Student: The target is a heavy metal transporter, possibly just one domain of it: MVVLDVSGIGCGSCVGKITRAIQALDDNATVSVDRSTGKVSVESSENAEQLRKAVEAVGFPSKISH

The starting nanobody, numbered sequentially along its chain, is: QVQLVESGGGLVQAGGSLRLSCAASGRTFRIILMGWFRQAPGKEREFVAVVYGNIDATDYAHSVKGRFTISRDNAKNTVYLQMNSLKPEDTAVYYCAVLLLEGGRVTETYWGQGTQVTVSS

In silico complex, binder last:
């Protein structure tokens, strides 16, 4: 499981956009977004850096949480 | 290296329409997503619309829903933004953004040079 720290999750549509960006990379991915903490949890075959790039590409700067 | 060619910007009266294009070319790649951002003077760059490469889905900023339509021509690796019912608030530089797989790895986001859209009242 990969956890991303994502900035700027302020709206409900942000959840859908983040989820779809990750699923565009891995359509079998499971995504959970916690809007209150900005944590995005991902179960995927893709590594953390690739997932981070997908989320950043739709306008959400993020860091890999360790 | 991937090249992005943007076109379609210009000056239009409020209520008018414009269509933006962004074509990606270069080495063999698979597009993960293509989309548009915009930046008005004195504002941060903001998301406008995106289409996803491997799923049948699009997303729009709230401010453009119902007026803008994003579409993609997979044969040409080209994304289009049809902008209808334009308002002065839509005045900005519009940037194409593309995320790719090359050799099975996700690239950095490629950005176009930007095209000016000006909507007069």
């Amino acid at each position: 499981m990969v956890v991303l720290d994502v900035s700027g999750i302020g709206c409900g549509s942000c959840v859908g956009k983040i989820t779809r960006a990750i699923q565009a990379l891995d359509d079998n991915a499971t995504v959970s977004v916690d809007r209150s903490t900005g944590k995005v949890s991902v179960e995927s075959s893709e590594n953390a850096e690739q997932l981070r790039k997908a989320v950043e590409a739709v306008g959400f700067p993020s860091k890999i949480s360790h | 290296q991937v090249q992005l060619v943007e076109s379609g910007g210009g000056l239009v009266q409020a209520g008018g329409s414009l269509r933006l294009s962004c074509a990606a070319s270069g080495r063999t790649f698979r597009i993960i997503l293509m989309g548009w951002f915009r930046q008005a003077p004195g504002k941060e760059r903001e998301f406008v619309a995106v289409v996803y490469g491997n799923i049948d889905a699009t997303d729009y900023a709230h401010s453009v829903k119902g007026r803008f339509t994003i579409s993609r021509d997979n044969a040409k690796n080209t994304v289009y933004l049809q902008m209808n019912s334009l308002k002065p608030e839509d005045t900005a530089v519009y940037y194409c953004a593309v995320l790719l797989l090359e050799g099975g790895r996700v690239t950095e986001t490629y950005w176009g040079q930007g095209t000016q859209v000006t909507v007069s009242s």

Tutor: Every structure and binding effect discussed here is computed rather than measured.

Student: The first variant is I55L/L101R. Binder Ile55, in CDR2, rests against target Arg20, while Leu101, in CDR3, grazes target Leu25 and Gln50. What happens?

Tutor: Predicted affinity increases, and this becomes the parent, the design that further changes build on. Leu55 keeps the Arg20 contact, Arg101 forms a salt bridge with target Glu46, and binder Val106 gains a backbone hydrogen bond to Gln50. The new charge pair may help, though the changes come together.

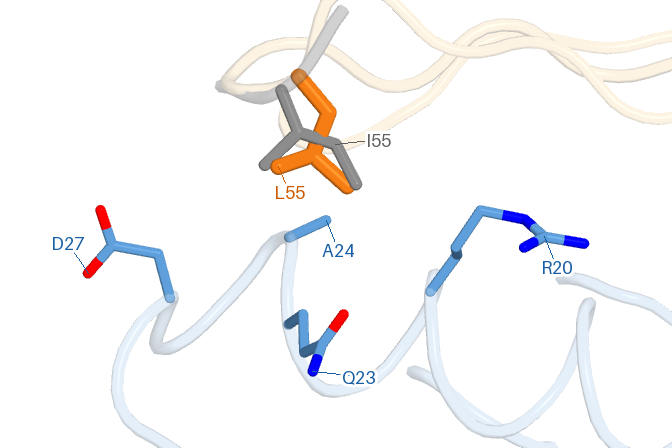
I55L near target Arg20, Gln23, Ala24 and Asp27, with the old side chain gray, the new one orange and target residues blue. Only one of the repeated predictions is pictured each time, with dashes for its possible hydrogen bonds; the text goes by what most predictions agree on, which may be fewer bonds.

Student: What about I32L/L33W/D59N? In CDR1, Ile32 lies against target Ala24 and Leu25, and Leu33 against Ala57. In CDR2, Asp59 touches target Lys17 and pairs with Arg20.

Tutor: This ranks far lower, so the parent stays. No reliable bound arrangement emerges. Tryptophan may be too bulky and asparagine lacks the charge, but the cause is unresolved.

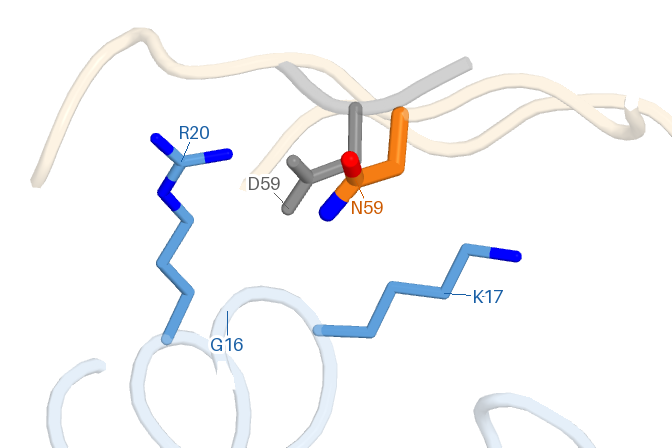
D59N near target Gly16, Lys17 and Arg20.

Student: Next is T28N/R105E. Thr28, in CDR1, has no lasting target contact, and Arg105, in CDR3, sits near the target's Lys53.

Tutor: It is a better predicted binder and becomes the parent. Asn28 makes no stable contact and Glu105 only brushes Gln50, so relief of repulsion from Lys53 is a plausible reason. Binder Leu33, Leu55 and Leu99 gain contacts with target Ala21, Gln23 and Lys53 respectively, although Val106 loses its hydrogen bond to Gln50 and binder Glu108 its salt bridge to Lys53.

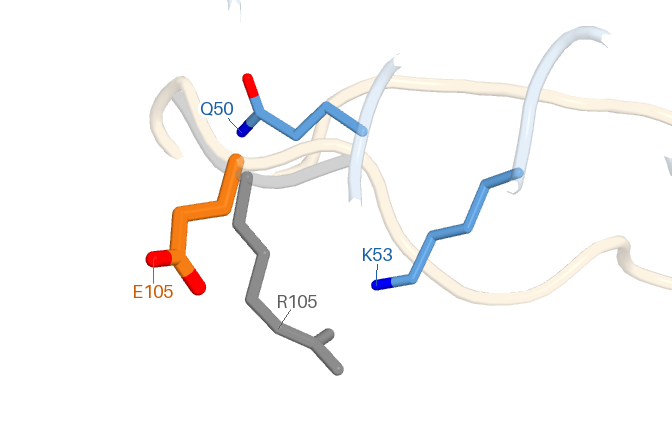
R105E near target Gln50 and Lys53.

Student: And L99Y/T107Y, both in CDR3? Leu99 covers target Lys53, Ala54 and Ala57; Thr107 hardly reaches Lys53.

Tutor: Predicted affinity decreases, and we keep the parent. Tyr99 hydrogen-bonds to the target's Gln50 backbone, and Tyr107 to Glu46 and Lys53. However, binder Arg101 loses its salt bridge and Val106 its backbone bond to Lys53. The rings seem to displace useful interactions.

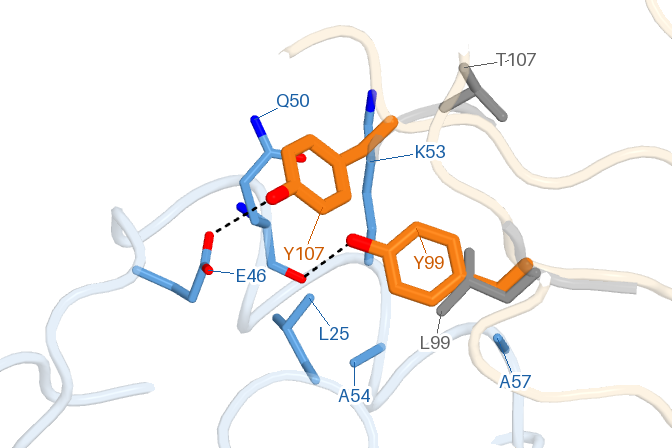
L99Y/T107Y near target Leu25, Glu46, Gln50, Lys53, Ala54 and Ala57.

Student: How does L33R/G104N fare? Leu33 touches target Ala21 and Ala57, and Gly104, in CDR3, skims Gln50.

Tutor: It is predicted to impair binding severely and is dropped. The complex is too uncertain to interpret, though a long, charged side chain probably suits those alanines poorly.

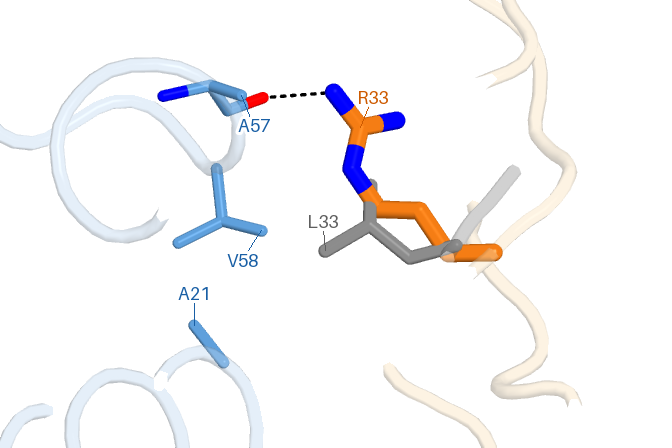
L33R near target Ala21, Ala57 and Val58.

Student: Now G53I/N54K/E102I. Asn54, in CDR2, touches target Ala24 and hydrogen-bonds to the Gln23 backbone. Gly53 and Glu102 make no persistent contact.

Tutor: This ranks higher and is the new parent. Lys54 lies against target Asp27, a compatible charge, though without a salt bridge. Binder Tyr52 gains a hydrogen bond to the Lys17 backbone, and Leu55 reaches Ala24. Neither isoleucine engages the target, and no single change can take the credit.

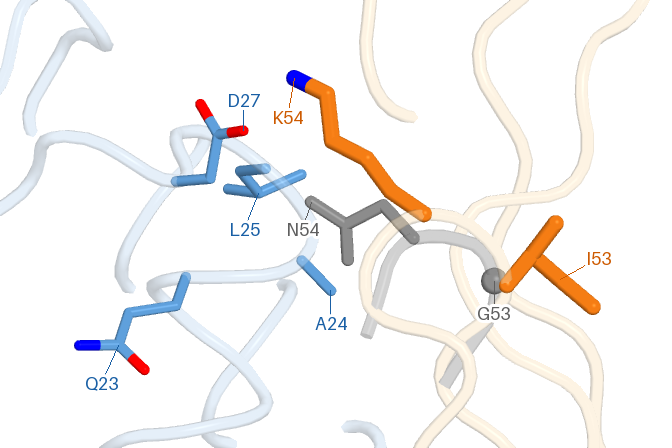
N54K and G53I near target Gln23, Ala24, Leu25 and Asp27.

Student: What of L33M/G104H? Leu33 still meets target Ala21 and Ala57, with Gly104 just reaching Gln50.

Tutor: Predicted affinity is essentially unchanged, so the parent stands. Met33 touches Ala21 and Ala54, and His104 makes a backbone hydrogen bond to Gln50, while binder Lys54 leaves Asp27. Flexible, nonpolar methionine appears to be a tolerable substitute.

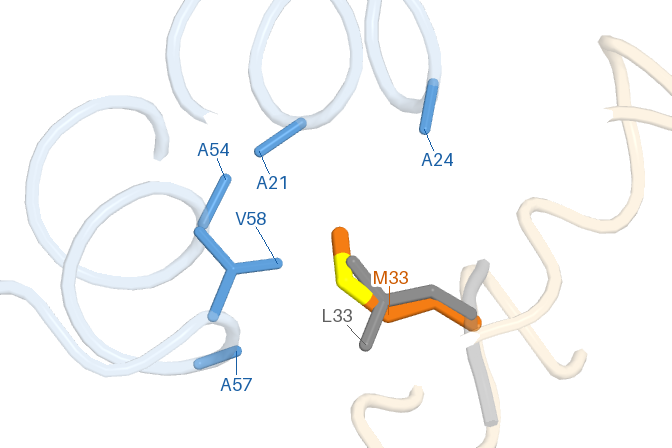
L33M near target Ala21, Ala24, Ala54, Ala57 and Val58.

Student: Then D59Q/T109Q? Asp59 has its salt bridge to target Arg20, and Thr109, in CDR3, grazes Ala57.

Tutor: Predicted affinity is far lower, and neither change is kept. Gln109 hydrogen-bonds to the Ala57 backbone, and Gln59 still touches target Lys17, but the salt bridge is gone. That loss is the likely cost.

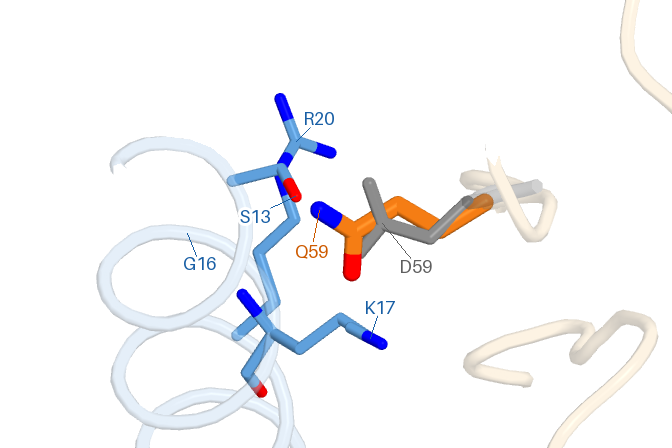
D59Q near target Ser13, Gly16, Lys17 and Arg20.

Student: Consider L33M/V106A. Leu33 sits by target Ala21 and Ala57. Val106 nestles against target Leu25, Gln50 and Lys53, with a backbone hydrogen bond to the last.

Tutor: It is a poorer predicted binder and is set aside. Met33 behaves as before, but Ala106 only brushes Gln50, and binder Glu108 loses a salt bridge to target Arg52. Since Met33 seems tolerated alongside His104, suspicion falls on alanine being too small.

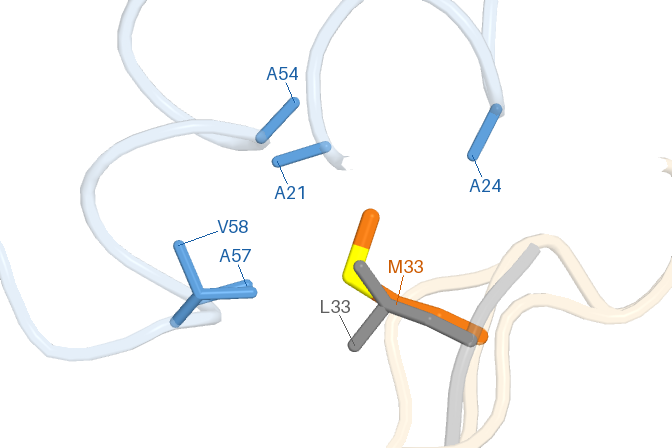
L33M near target Ala21, Ala24, Ala54, Ala57 and Val58.

Student: What does D56G/R101L do? Asp56, in CDR2, has no regular contact; Arg101 pairs with target Glu46.

Tutor: It ranks lower, so the parent remains. Gly56 makes no stable contact either, and Leu101 merely skims Gln50. This supports a role for the Glu46 salt bridge, although glycine could also loosen CDR2.

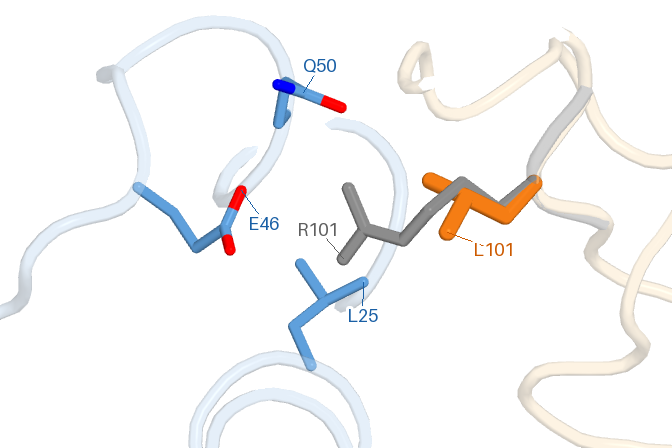
R101L near target Leu25, Glu46 and Gln50.

Student: And I32Q/T58D? Ile32 covers target Ala24 and Leu25, while Thr58, in CDR2, lightly touches Arg20.

Tutor: These are predicted to impair binding and are discarded. Gln32 retains only Leu25, and Asp58 finds no steady partner. A polar amide probably matches this hydrophobic patch less well.

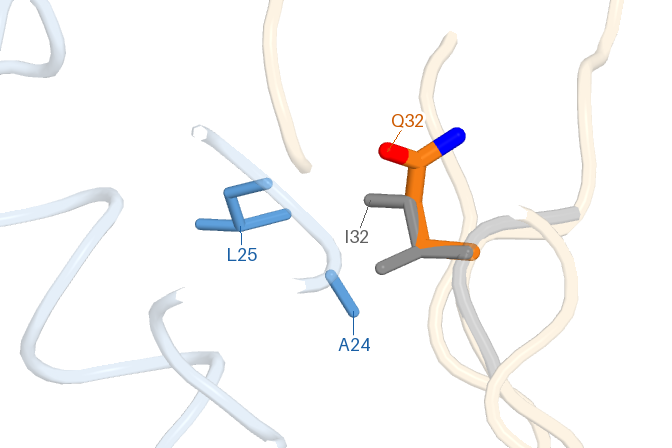
I32Q near target Ala24 and Leu25.

Student: Next, K54S/L55K. Lys54 touches target Asp27, and Leu55 spans Arg20, Gln23 and Ala24.

Tutor: Predicted affinity decreases, leaving the parent in place. Ser54 hydrogen-bonds to the Ala24 backbone, and Lys55 forms a salt bridge with Asp27 but gives up Arg20. The new polar bonds apparently fail to repay the lost packing.

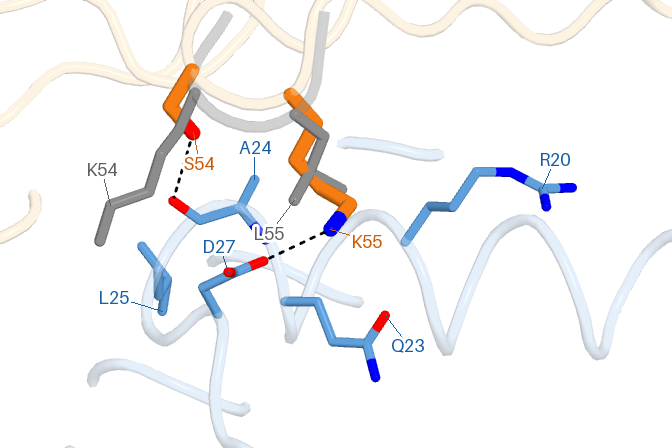
L55K and K54S near target Arg20, Gln23, Ala24, Leu25 and Asp27.

Student: How about L55I/D59L/E105Q? Leu55 has that same span, Asp59 meets target Lys17 and Arg20, and Glu105 grazes Gln50.

Tutor: This is a much poorer predicted binder and is not kept. Ile55 touches only Arg20, Leu59 only Lys17, and Gln105 still grazes Gln50. Every variant replacing Asp59 ranks far lower, which implicates its charge, though it never changes alone.

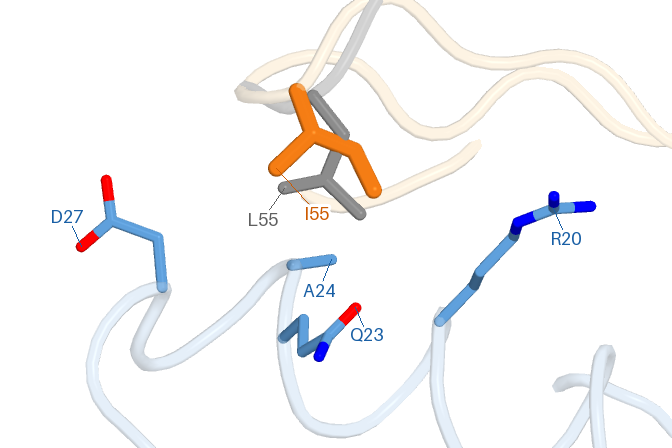
L55I near target Arg20, Gln23, Ala24 and Asp27.

Student: Now Y52R/L99Q. Tyr52, in CDR2, lies across target Arg20, Ala21 and Ala24 and bonds to the Lys17 backbone. Leu99 rests on target Ala54 and Ala57.

Tutor: Predicted affinity decreases sharply, so the parent stays. No trustworthy docking results. Both changes presumably sacrifice nonpolar packing, and arginine might also repel Lys17 and Arg20.

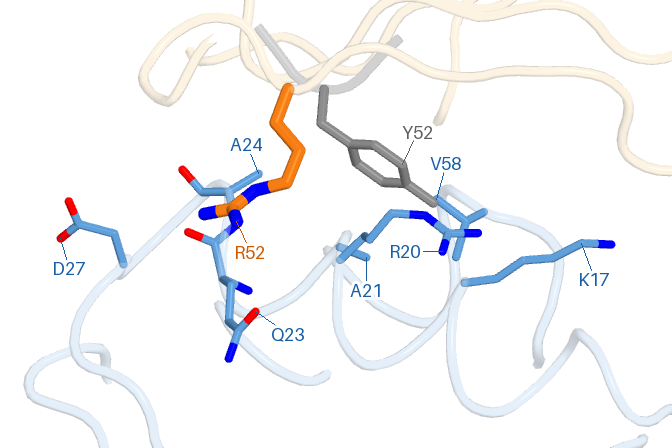
Y52R near target Lys17, Arg20, Ala21, Gln23, Ala24, Asp27 and Val58.

Student: What about I32V/L55V? Ile32 contacts target Ala24 and Leu25; Leu55 contacts Arg20, Gln23 and Ala24.

Tutor: The variant ranks lower and is dropped. Val32 keeps both partners, but Val55 keeps only Gln23. Binder Arg101 and Val106 gain hydrogen bonds, yet the shorter side chains probably cover too little surface.

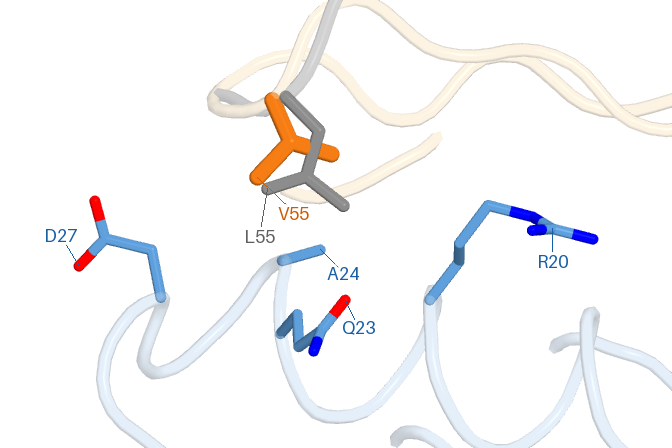
L55V near target Arg20, Gln23, Ala24 and Asp27.

Student: And I32N/R101S? Ile32 sits on target Ala24 and Leu25, and Arg101 bridges to Glu46.

Tutor: Predicted affinity is much lower, and the parent is retained. Asn32 loses Ala24, Ser101 only brushes Leu25, and binder Thr107 takes over Val106's contact with Gln50 and backbone bond to Lys53. Losing hydrophobic coverage and a salt bridge together is the likely explanation.

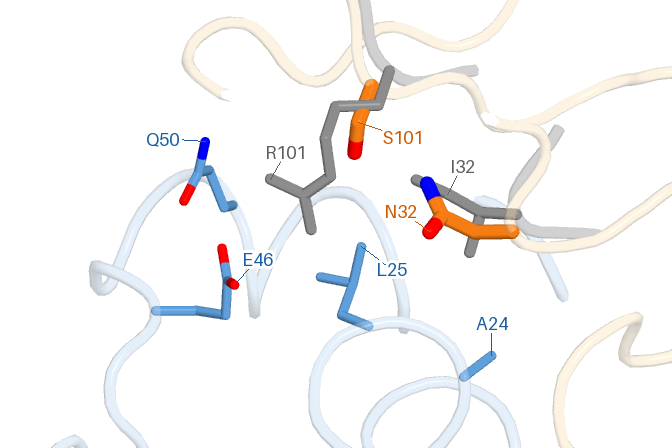
I32N/R101S near target Ala24, Leu25, Glu46 and Gln50.

Student: Which design ranks highest overall?

Tutor: The one carrying T28N/G53I/N54K/I55L/L101R/E102I/R105E. It is a far better predicted binder than the start, with a confidently modelled interface: QVQLVESGGGLVQAGGSLRLSCAASGRNFRIILMGWFRQAPGKEREFVAVVYIKLDATDYAHSVKGRFTISRDNAKNTVYLQMNSLKPEDTAVYYCAVLLRIGGEVTETYWGQGTQVTVSS

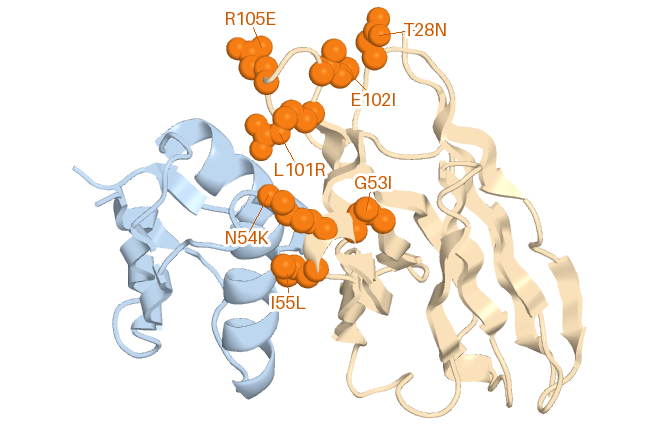
The final complex, with the target pale blue, the binder pale orange and side chains that differ from the start as orange spheres.

Student: So what does this target want from a binder?

Tutor: The predictions favor nonpolar packing on its helices, flanked by matched charges. Binder Ile32, Leu33, Tyr52, Leu55, Leu99 and Val106 cover the surface around target Ala21, Ala24, Leu25, Ala54 and Ala57, with methionine apparently acceptable at 33. Framework Phe37 meets target Val58 and Gly59, and Phe47 meets Lys17.

For charge, they favor binder Asp59 opposite target Arg20 and Arg101 opposite Glu46. More tentatively, they favor Lys54 near target Asp27 and no positive charge at binder position 105, near target Lys53.

They disfavor neutralizing Asp59 or Arg101, shrinking the hydrophobic side chains or making them polar, and crowding in large rings. Because the changes come in groups, each preference is an inference, but extra hydrogen bonds repeatedly fail to raise predicted affinity when existing packing or salt bridges are lost.